Interviewer: The target is a rhodanese domain-containing protein from Pseudomonadota: MTQNQDPAVHEISVDEFDEFIENHETLVILDVREPAEHAAAHIPRSVNVPLDLLAAAATAGTPTTNPALAGAREKTIVIYCADGSTSRKAVALLQARGFERVYCLAGGLAHWRAAGQAVIAEDA

The starting antibody Fv, numbered sequentially along each chain, is: VH: QVQLVESGGGVVQPGRSLRLSCAASGFTLSSQLTHWVRQAPGKGLEWVAVILGDGDPTYYTDSVKGRFTISRDNSKNTLYLQMNTLRAEDTAVYYCARFPFTESDSSDPEEDVWGKGTTVTVSS VL: DIQMTQSPSSLSASVGDRVTITCRASQSIIFLVNWYQQKPGKAPKLLIYAADFLASGVPSRFSGSGSGTDFTLTISSLQPEDFATYYCQQFEQFPWTFGGGTKVEIK

Computed backbone of the complex, before any changes:
Amino acid sequence: MTQNQDPAVHEISVDEFDEFIENHETLVILDVREPAEHAAAHIPRSVNVPLDLLAAAATAGTPTTNPALAGAREKTIVIYCADGSTSRKAVALLQARGFERVYCLAGGLAHWRAAGQAVIAEDA
Amino acid sequence: QVQLVESGGGVVQPGRSLRLSCAASGFTLSSQLTHWVRQAPGKGLEWVAVILGDGDPTYYTDSVKGRFTISRDNSKNTLYLQMNTLRAEDTAVYYCARFPFTESDSSDPEEDVWGKGTTVTVSS
Amino acid sequence: DIQMTQSPSSLSASVGDRVTITCRASQSIIFLVNWYQQKPGKAPKLLIYAADFLASGVPSRFSGSGSGTDFTLTISSLQPEDFATYYCQQFEQFPWTFGGGTKVEIK
């Protein structure tokens, strides 16, 4: 069944994400949930950019540019939401804007937690 | 209301230049992804060019690369297509469009917006 | 470059029929495909984005599916206003490309 070319991959498992964390020098982790959800529990190192703000945050050279996305077209970006349903929209949004190594976490934060992986919270 | 209006089309001889304009109202071009799509008489749609943002790259279909330049003037909320060295195969209706934004909290959310088109005819 | 091969190029159908239009990508893509409807003399209109997300205001009889190389637009019960030309468009990589279109005509 092996081919000369692998298919495109935009959705990754928790195990694959762990490999990305260990192996990528310039990994960006995006949480596209609302700020209150991020504050309550999020994946370590993740940057919160709510989905409705992502287009502006990804546009270079403006006051709304997010520093984590500035110059990030060469970086590997992994996006998650609560259950994986909306992070596909974020992949499509960034891909259309020239971010070519963009992935979403299958099953979102729910699968991350079910796999026994750590989350952190902001203090009250 | 949200609108895109193209202008600048006309009849020109091969080898000449035209500049198309696309004036946006009801939304800010700099916060959105906008592109040009053309349609030759009796033919299908062909993607032409996109500009991603201030300081971000531009991309073109192969047949126009090196001849066409997409640009944006944020102070006028206007997208441009400079078309140099025009050829007969560039004859088409040229549409300006907002590429779909996959998230929304507004009354005109992530729907694309298309102009009515402006006609370019390249003939001797 | 990724080529999008759309089939059929045209079809005839009656009101109430189930209609299926397919698009095949020349390279594997996962879900970065949009579907557009265009009526004569009009600009295109988005129906489906990113393979299966229904655009705002589009009737639920429209649906999209597929992954990899094969993508499908389905109209579950064709209505008189659905007679139009339909296009797929990939945005996995630049240059973006449209399929050749499928004209849906009344029988």

Designer: All structures and binding changes here are computed predictions, unconfirmed by measurement.

Interviewer: The first trial makes heavy-chain Q32→F, L33→W and F101→Y. The starting design has no reliable pose, so their old contacts are unknown. What outcome would you anticipate?

Designer: A predicted decline. The variant cannot be placed reliably either, so no contact explains it.

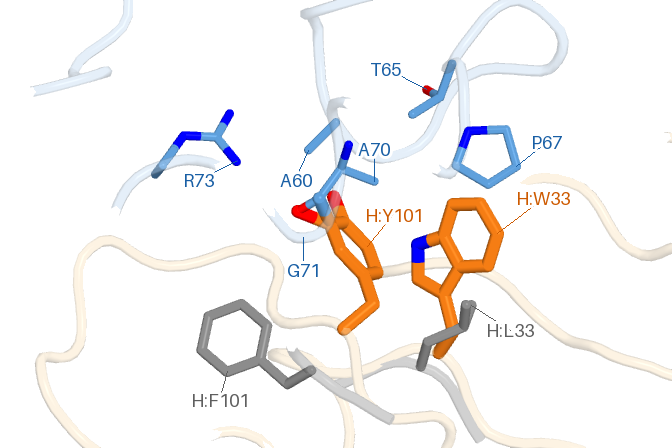
Heavy-chain F101→Y and L33→W are overlaid near target A60, P67 and R73, with old side chains gray, new ones orange and target residues blue. Each close-up shows one of several predicted models, with close polar atoms joined by dashes; the description keeps to bonds found in a majority of the models.

Interviewer: True or false: heavy-chain E103→D with light-chain L32→F is predicted to bind less tightly than the start.

Designer: True. The pose is still uncertain, and so is the cause.

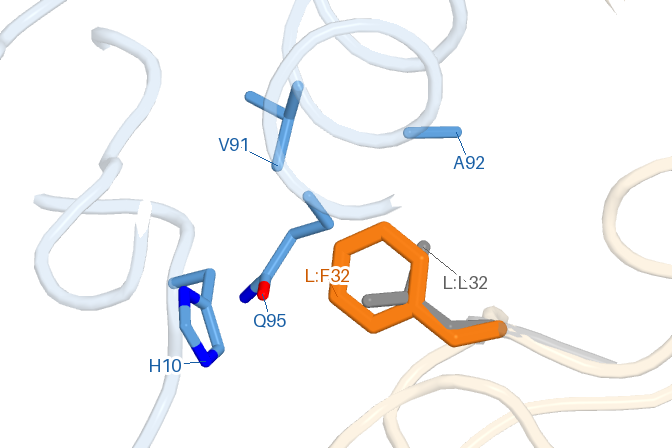
Light-chain L32→F appears with target H10, V91, A92 and Q95.

Interviewer: Up, down or flat: predicted binding after light-chain I30→L, F53→N and E92→L?

Designer: Down, again without interpretable contacts. The start remains the parent, the design each trial builds on.

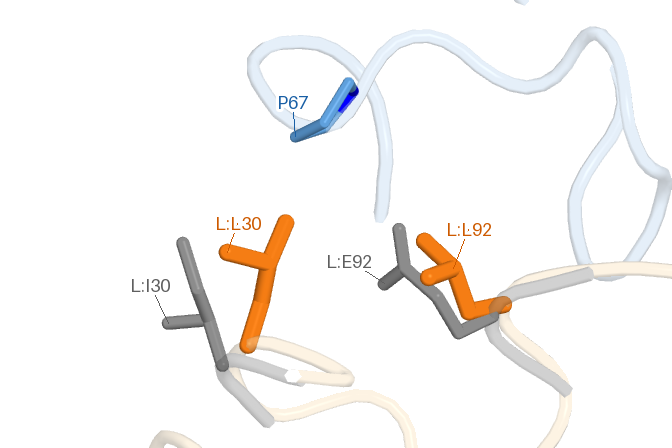
Light-chain I30→L and E92→L are overlaid near target P67.

Interviewer: What would you expect from heavy-chain T102→S with light-chain S28→R, I30→F and F31→W?

Designer: A large predicted improvement, making this the parent. A credible pose appears. Light-chain F30 lies against target P7 through H10, and light-chain R28 touches target A8. Light-chain W31 contacts target H10, E11, R88, V91 and C104, and hydrogen-bonds to that arginine's backbone. Heavy-chain S102 meets target K89. The broad rings may anchor the loop, but no substitution can be credited alone.

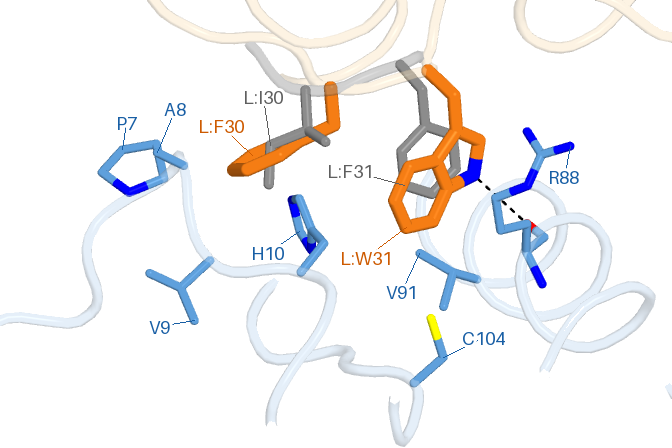
Light-chain F31→W and I30→F appear with target P7 through H10, R88, V91 and C104.

Interviewer: Next come light-chain L32→V, F91→M and E92→T. The leucine touches target A92 and Q95, the phenylalanine touches target A92 and A96, and the glutamate hydrogen-bonds to target H10 and, through its own backbone, target Q95. True or false: predicted binding weakens.

Designer: True, greatly, and the pose becomes unreliable. Smaller or more flexible side chains may cover this helix poorly.

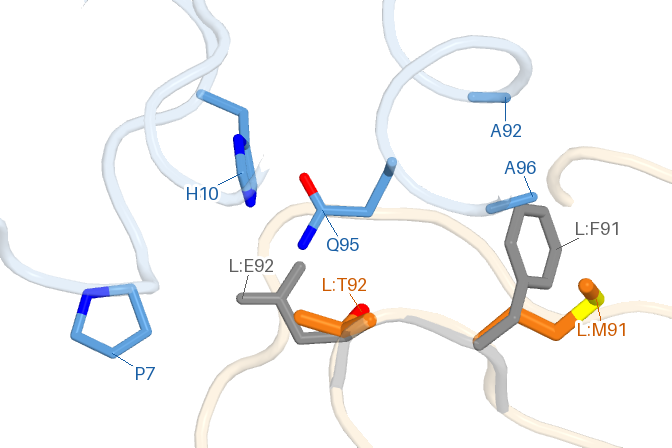
Light-chain E92→T and F91→M are overlaid near target H10, A92, Q95 and A96.

Interviewer: Take heavy-chain F101→V, at a contact with target L93, plus light-chain W31→Q, Y49→D and F53→W. The tryptophan spans the patch around target V91, the tyrosine meets target A92, and light-chain F53 meets target R88 and K89. Up, down or flat?

Designer: Far down in the prediction, with no dependable placement. Losing several aromatic rings plausibly costs packing.

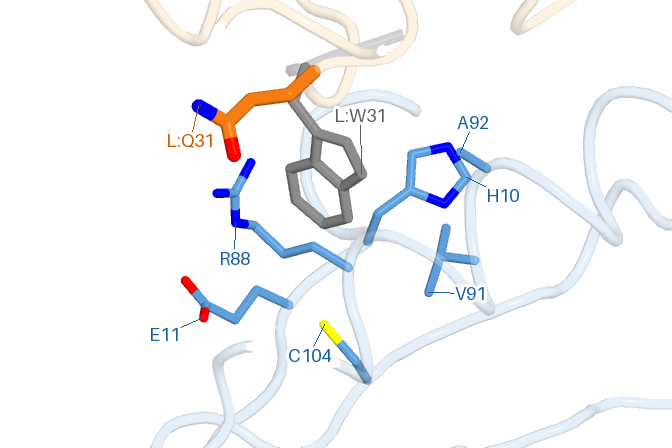
Light-chain W31→Q is overlaid near target H10, R88, V91 and C104.

Interviewer: What about light-chain R28→W, W31→T, F91→V and W96→I? On the target, the old residues touch A8, the V91 patch, A92 and A96, and A96, respectively.

Designer: A steep predicted decline, with the pose unresolved. The target's alanines offer only methyl groups, so large binder side chains may be needed to reach them.

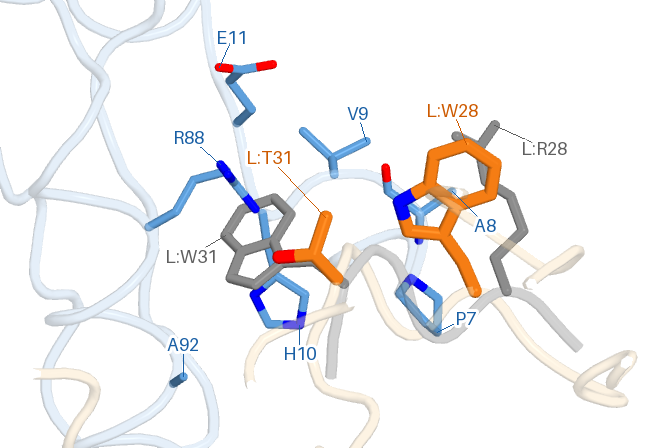
Light-chain W31→T and R28→W are overlaid near target A8, H10 and R88.

Interviewer: Heavy-chain L33→H, L52→A and D54→T alter contacts with target A96, R97 and A60, respectively, and light-chain F53→K sits by target R88 and K89. True or false: modelled binding is weaker than the parent's.

Designer: True, by a wide margin. No trustworthy pose emerges, so repulsion between the new lysine and its basic neighbors is only a guess.

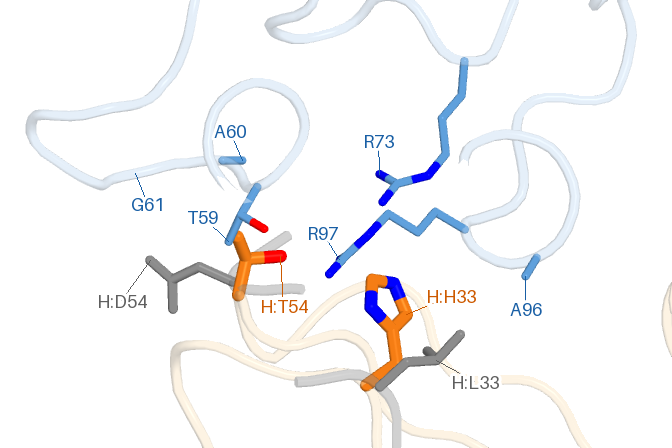
Heavy-chain L33→H and D54→T are overlaid near target A60, A96 and R97.

Interviewer: Light-chain L32→F, F91→L and E92→L revisit the contacts with target H10, A92, Q95 and A96. Up, down or flat?

Designer: Predicted binding falls sharply, and the pose is undefined. Both trials on this trio remove the ring at 91 and the carboxylate at 92, so either might matter, as might the fit at 32.

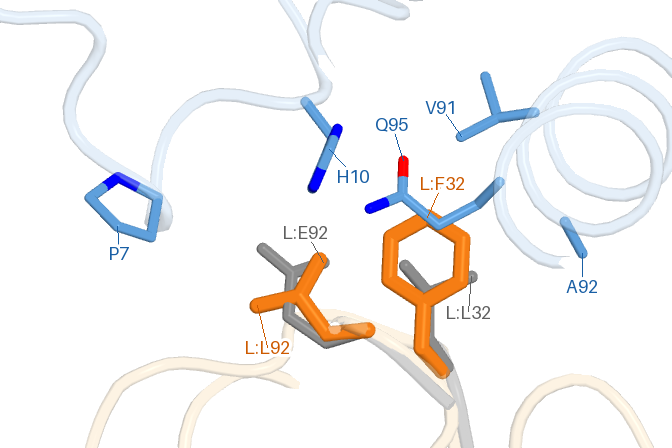
Light-chain L32→F and E92→L are overlaid near target H10, A92 and Q95.

Interviewer: What do you anticipate from heavy-chain T34→I and D56→E? Neither old residue touches the target consistently.

Designer: A predicted improvement, and both carry forward. Neither new residue makes lasting contact, but the pose shifts. Heavy-chain F101 gains target A92 and light-chain L32 gains target H10. Heavy-chain L33 and F99 leave target A96, and light-chain F30 leaves target P7. The effect seems indirect, and the contacts don't settle why.

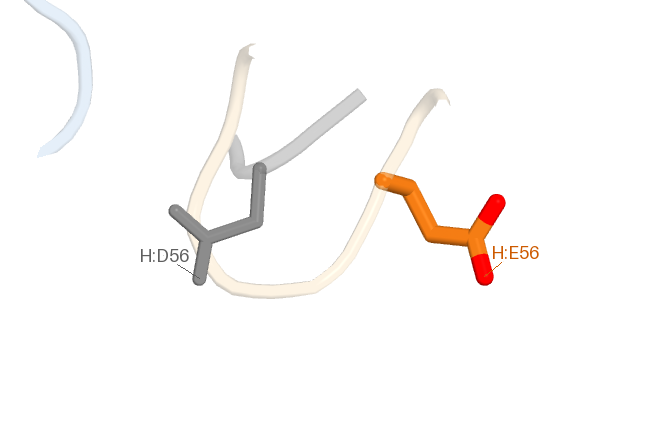
Heavy-chain D56→E is shown, with no target residue near enough to draw.

Interviewer: Now heavy-chain L33→E, beside target R97, joins light-chain F30→Y, beside target H10 and E11, and light-chain D52→Q, at a salt bridge with target R88. True or false: predicted binding loosens.

Designer: True, markedly, with no convincing pose. Giving up the salt bridge or making packing residues more polar could be responsible.

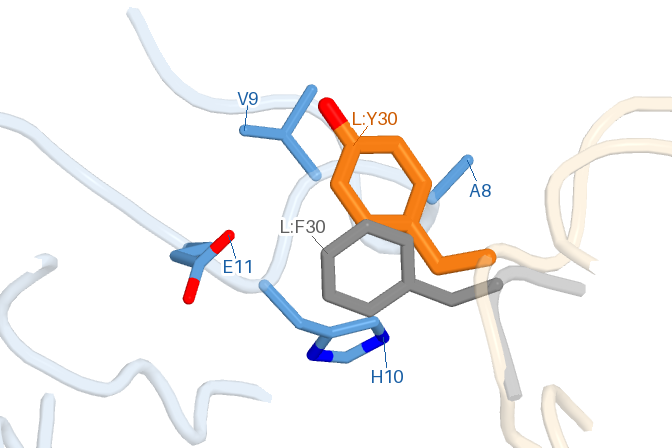
Light-chain F30→Y appears with target A8 through E11.

Interviewer: Consider heavy-chain L33→T and P57→F with light-chain F30→L and W31→F. The leucine touches target R97 and the proline has no regular partner, while the light-chain pair covers target H10, E11, R88 and V91. Up, down or flat?

Designer: Far down, as modelled, and the antibody sits differently. Heavy-chain T33 meets target L53 and heavy-chain F57 meets target P63. Light-chain L30 moves to target L93 and A96, and light-chain F31 to target K89 and L93. Shrinking both light-chain residues together may release their patch.

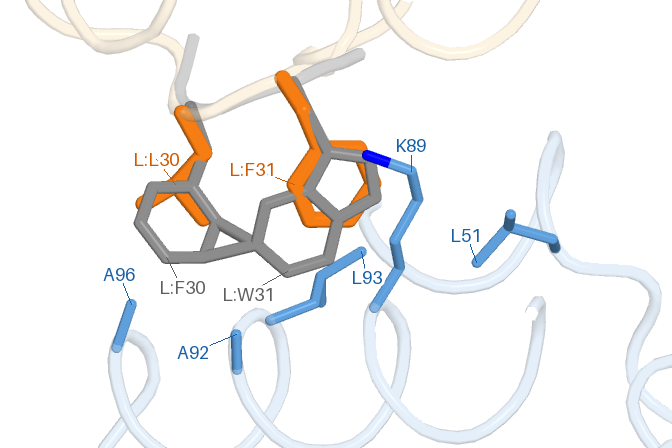
Light-chain W31→F and F30→L are overlaid near target K89, L93 and A96.

Interviewer: What would you expect from heavy-chain S31→N and L33→I with light-chain W31→F? The serine grazes target T59 and R97, the leucine contacts target R97, and the tryptophan contacts target H10, R88 and V91.

Designer: A predicted improvement, giving a new parent. Heavy-chain N31 rests on target T59, and heavy-chain I33 keeps target R97. Light-chain F31 touches target R88 without the hydrogen bond, while light-chain F30 picks up target V91. So phenylalanine at 31 is acceptable here, perhaps because the neighboring ring remains.

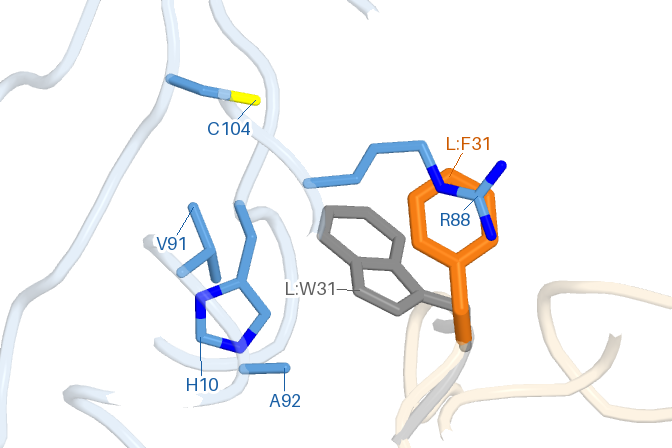
Light-chain W31→F appears with target H10, R88, V91 and C104.

Interviewer: Light-chain F53→L changes a contact with target K89, and light-chain E92→D those with target H10 and Q95. True or false: computed binding is weaker.

Designer: True. The aspartate keeps the hydrogen bonds and adds one to target Q95, but the leucine makes no stable contact. Losing the ring may be the cost, although heavy-chain F101 now reaches target K89.

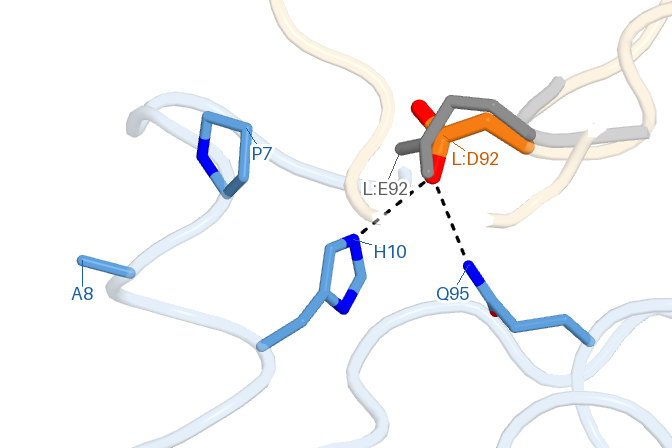
Light-chain E92→D appears with target P7, A8, H10 and Q95.

Interviewer: Try heavy-chain S102→Y and E103→D with light-chain F91→W. The serine brushes target R97, the glutamate's backbone hydrogen-bonds to it, and the phenylalanine covers target A92 and A96. Up, down or flat?

Designer: Predicted to be far down, with no secure pose. The bulkier residues may crowd the helix.

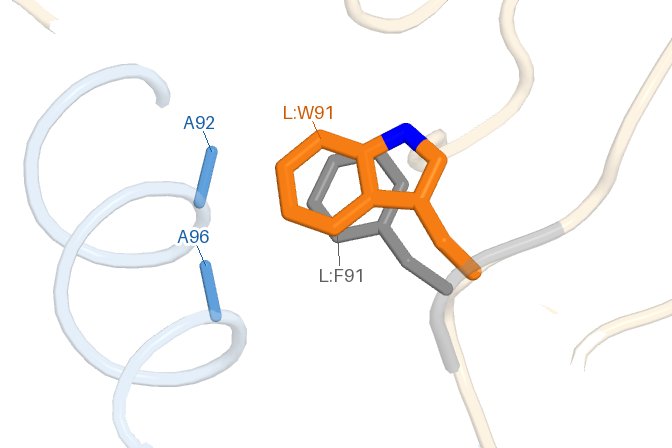
Light-chain F91→W appears with target A92 and A96.

Interviewer: What do you anticipate from heavy-chain S106→D and light-chain L32→A? The serine skims target A55, and the leucine contacts target H10, A92 and Q95.

Designer: A predicted decline. The aspartate finds no steady partner, and the alanine scarcely reaches target Q95. Heavy-chain L52 loses target R73, and heavy-chain S107 loses hydrogen bonds to the backbone of target L51 and A55. These losses apparently outweigh light-chain R28 reaching target P7 and light-chain E92 adding a hydrogen bond to target Q95.

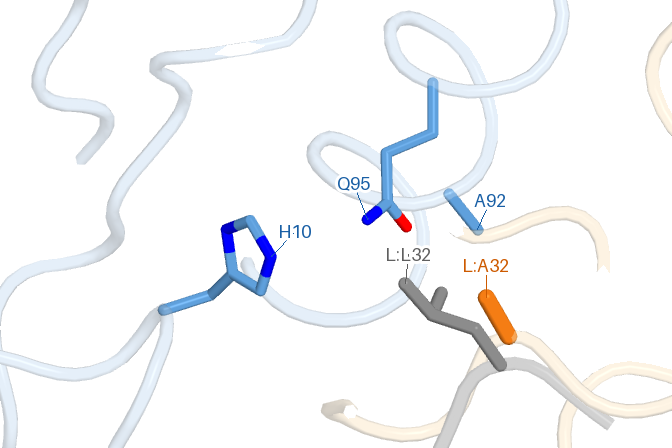
Light-chain L32→A appears with target H10, A92 and Q95.

Interviewer: Which design comes out best?

Designer: The one carrying heavy-chain S31→N, L33→I, T34→I, D56→E and T102→S with light-chain S28→R and I30→F. It has a confidently modelled interface and far better predicted binding than the start: VH: QVQLVESGGGVVQPGRSLRLSCAASGFTLSNQIIHWVRQAPGKGLEWVAVILGDGEPTYYTDSVKGRFTISRDNSKNTLYLQMNTLRAEDTAVYYCARFPFSESDSSDPEEDVWGKGTTVTVSS VL: DIQMTQSPSSLSASVGDRVTITCRASQRIFFLVNWYQQKPGKAPKLLIYAADFLASGVPSRFSGSGSGTDFTLTISSLQPEDFATYYCQQFEQFPWTFGGGTKVEIK

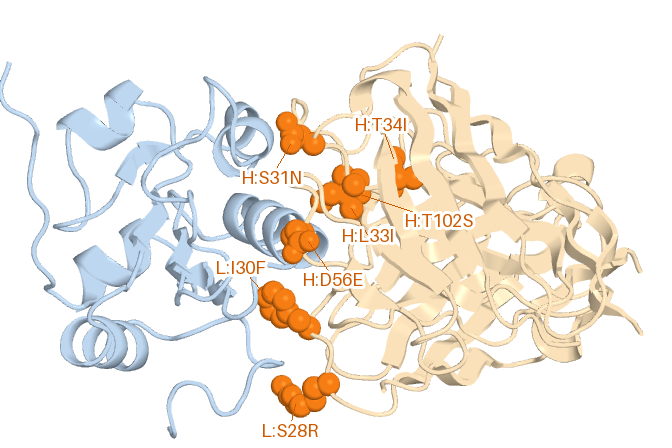
The whole complex shows the target pale blue, the binder pale orange, and side chains differing from the start as orange spheres.

Interviewer: What does this target want from a binder?

Designer: The predictions favor hydrophobic cover over target H10 and the helix from R88 to R97. That means phenylalanines at light-chain 30, 53 and 91, leucine at 32, an aromatic at 31 and tryptophan at 96, alongside heavy-chain F101 and aliphatic residues at heavy-chain 33 and 52.

They also favor acids facing the target's basic residues: light-chain D52 with target R88, heavy-chain D108 with target K89, and heavy-chain D54 with target R73. Hydrogen bonds link light-chain E92 to target H10 and heavy-chain S107 to the backbone of target L51, L54 and A55.

They disfavor trading the contacting rings for non-aromatic residues, resizing light-chain 32 or 91, and putting polar residues at heavy-chain 33. Because the substitutions come in groups, each single-position preference remains an inference.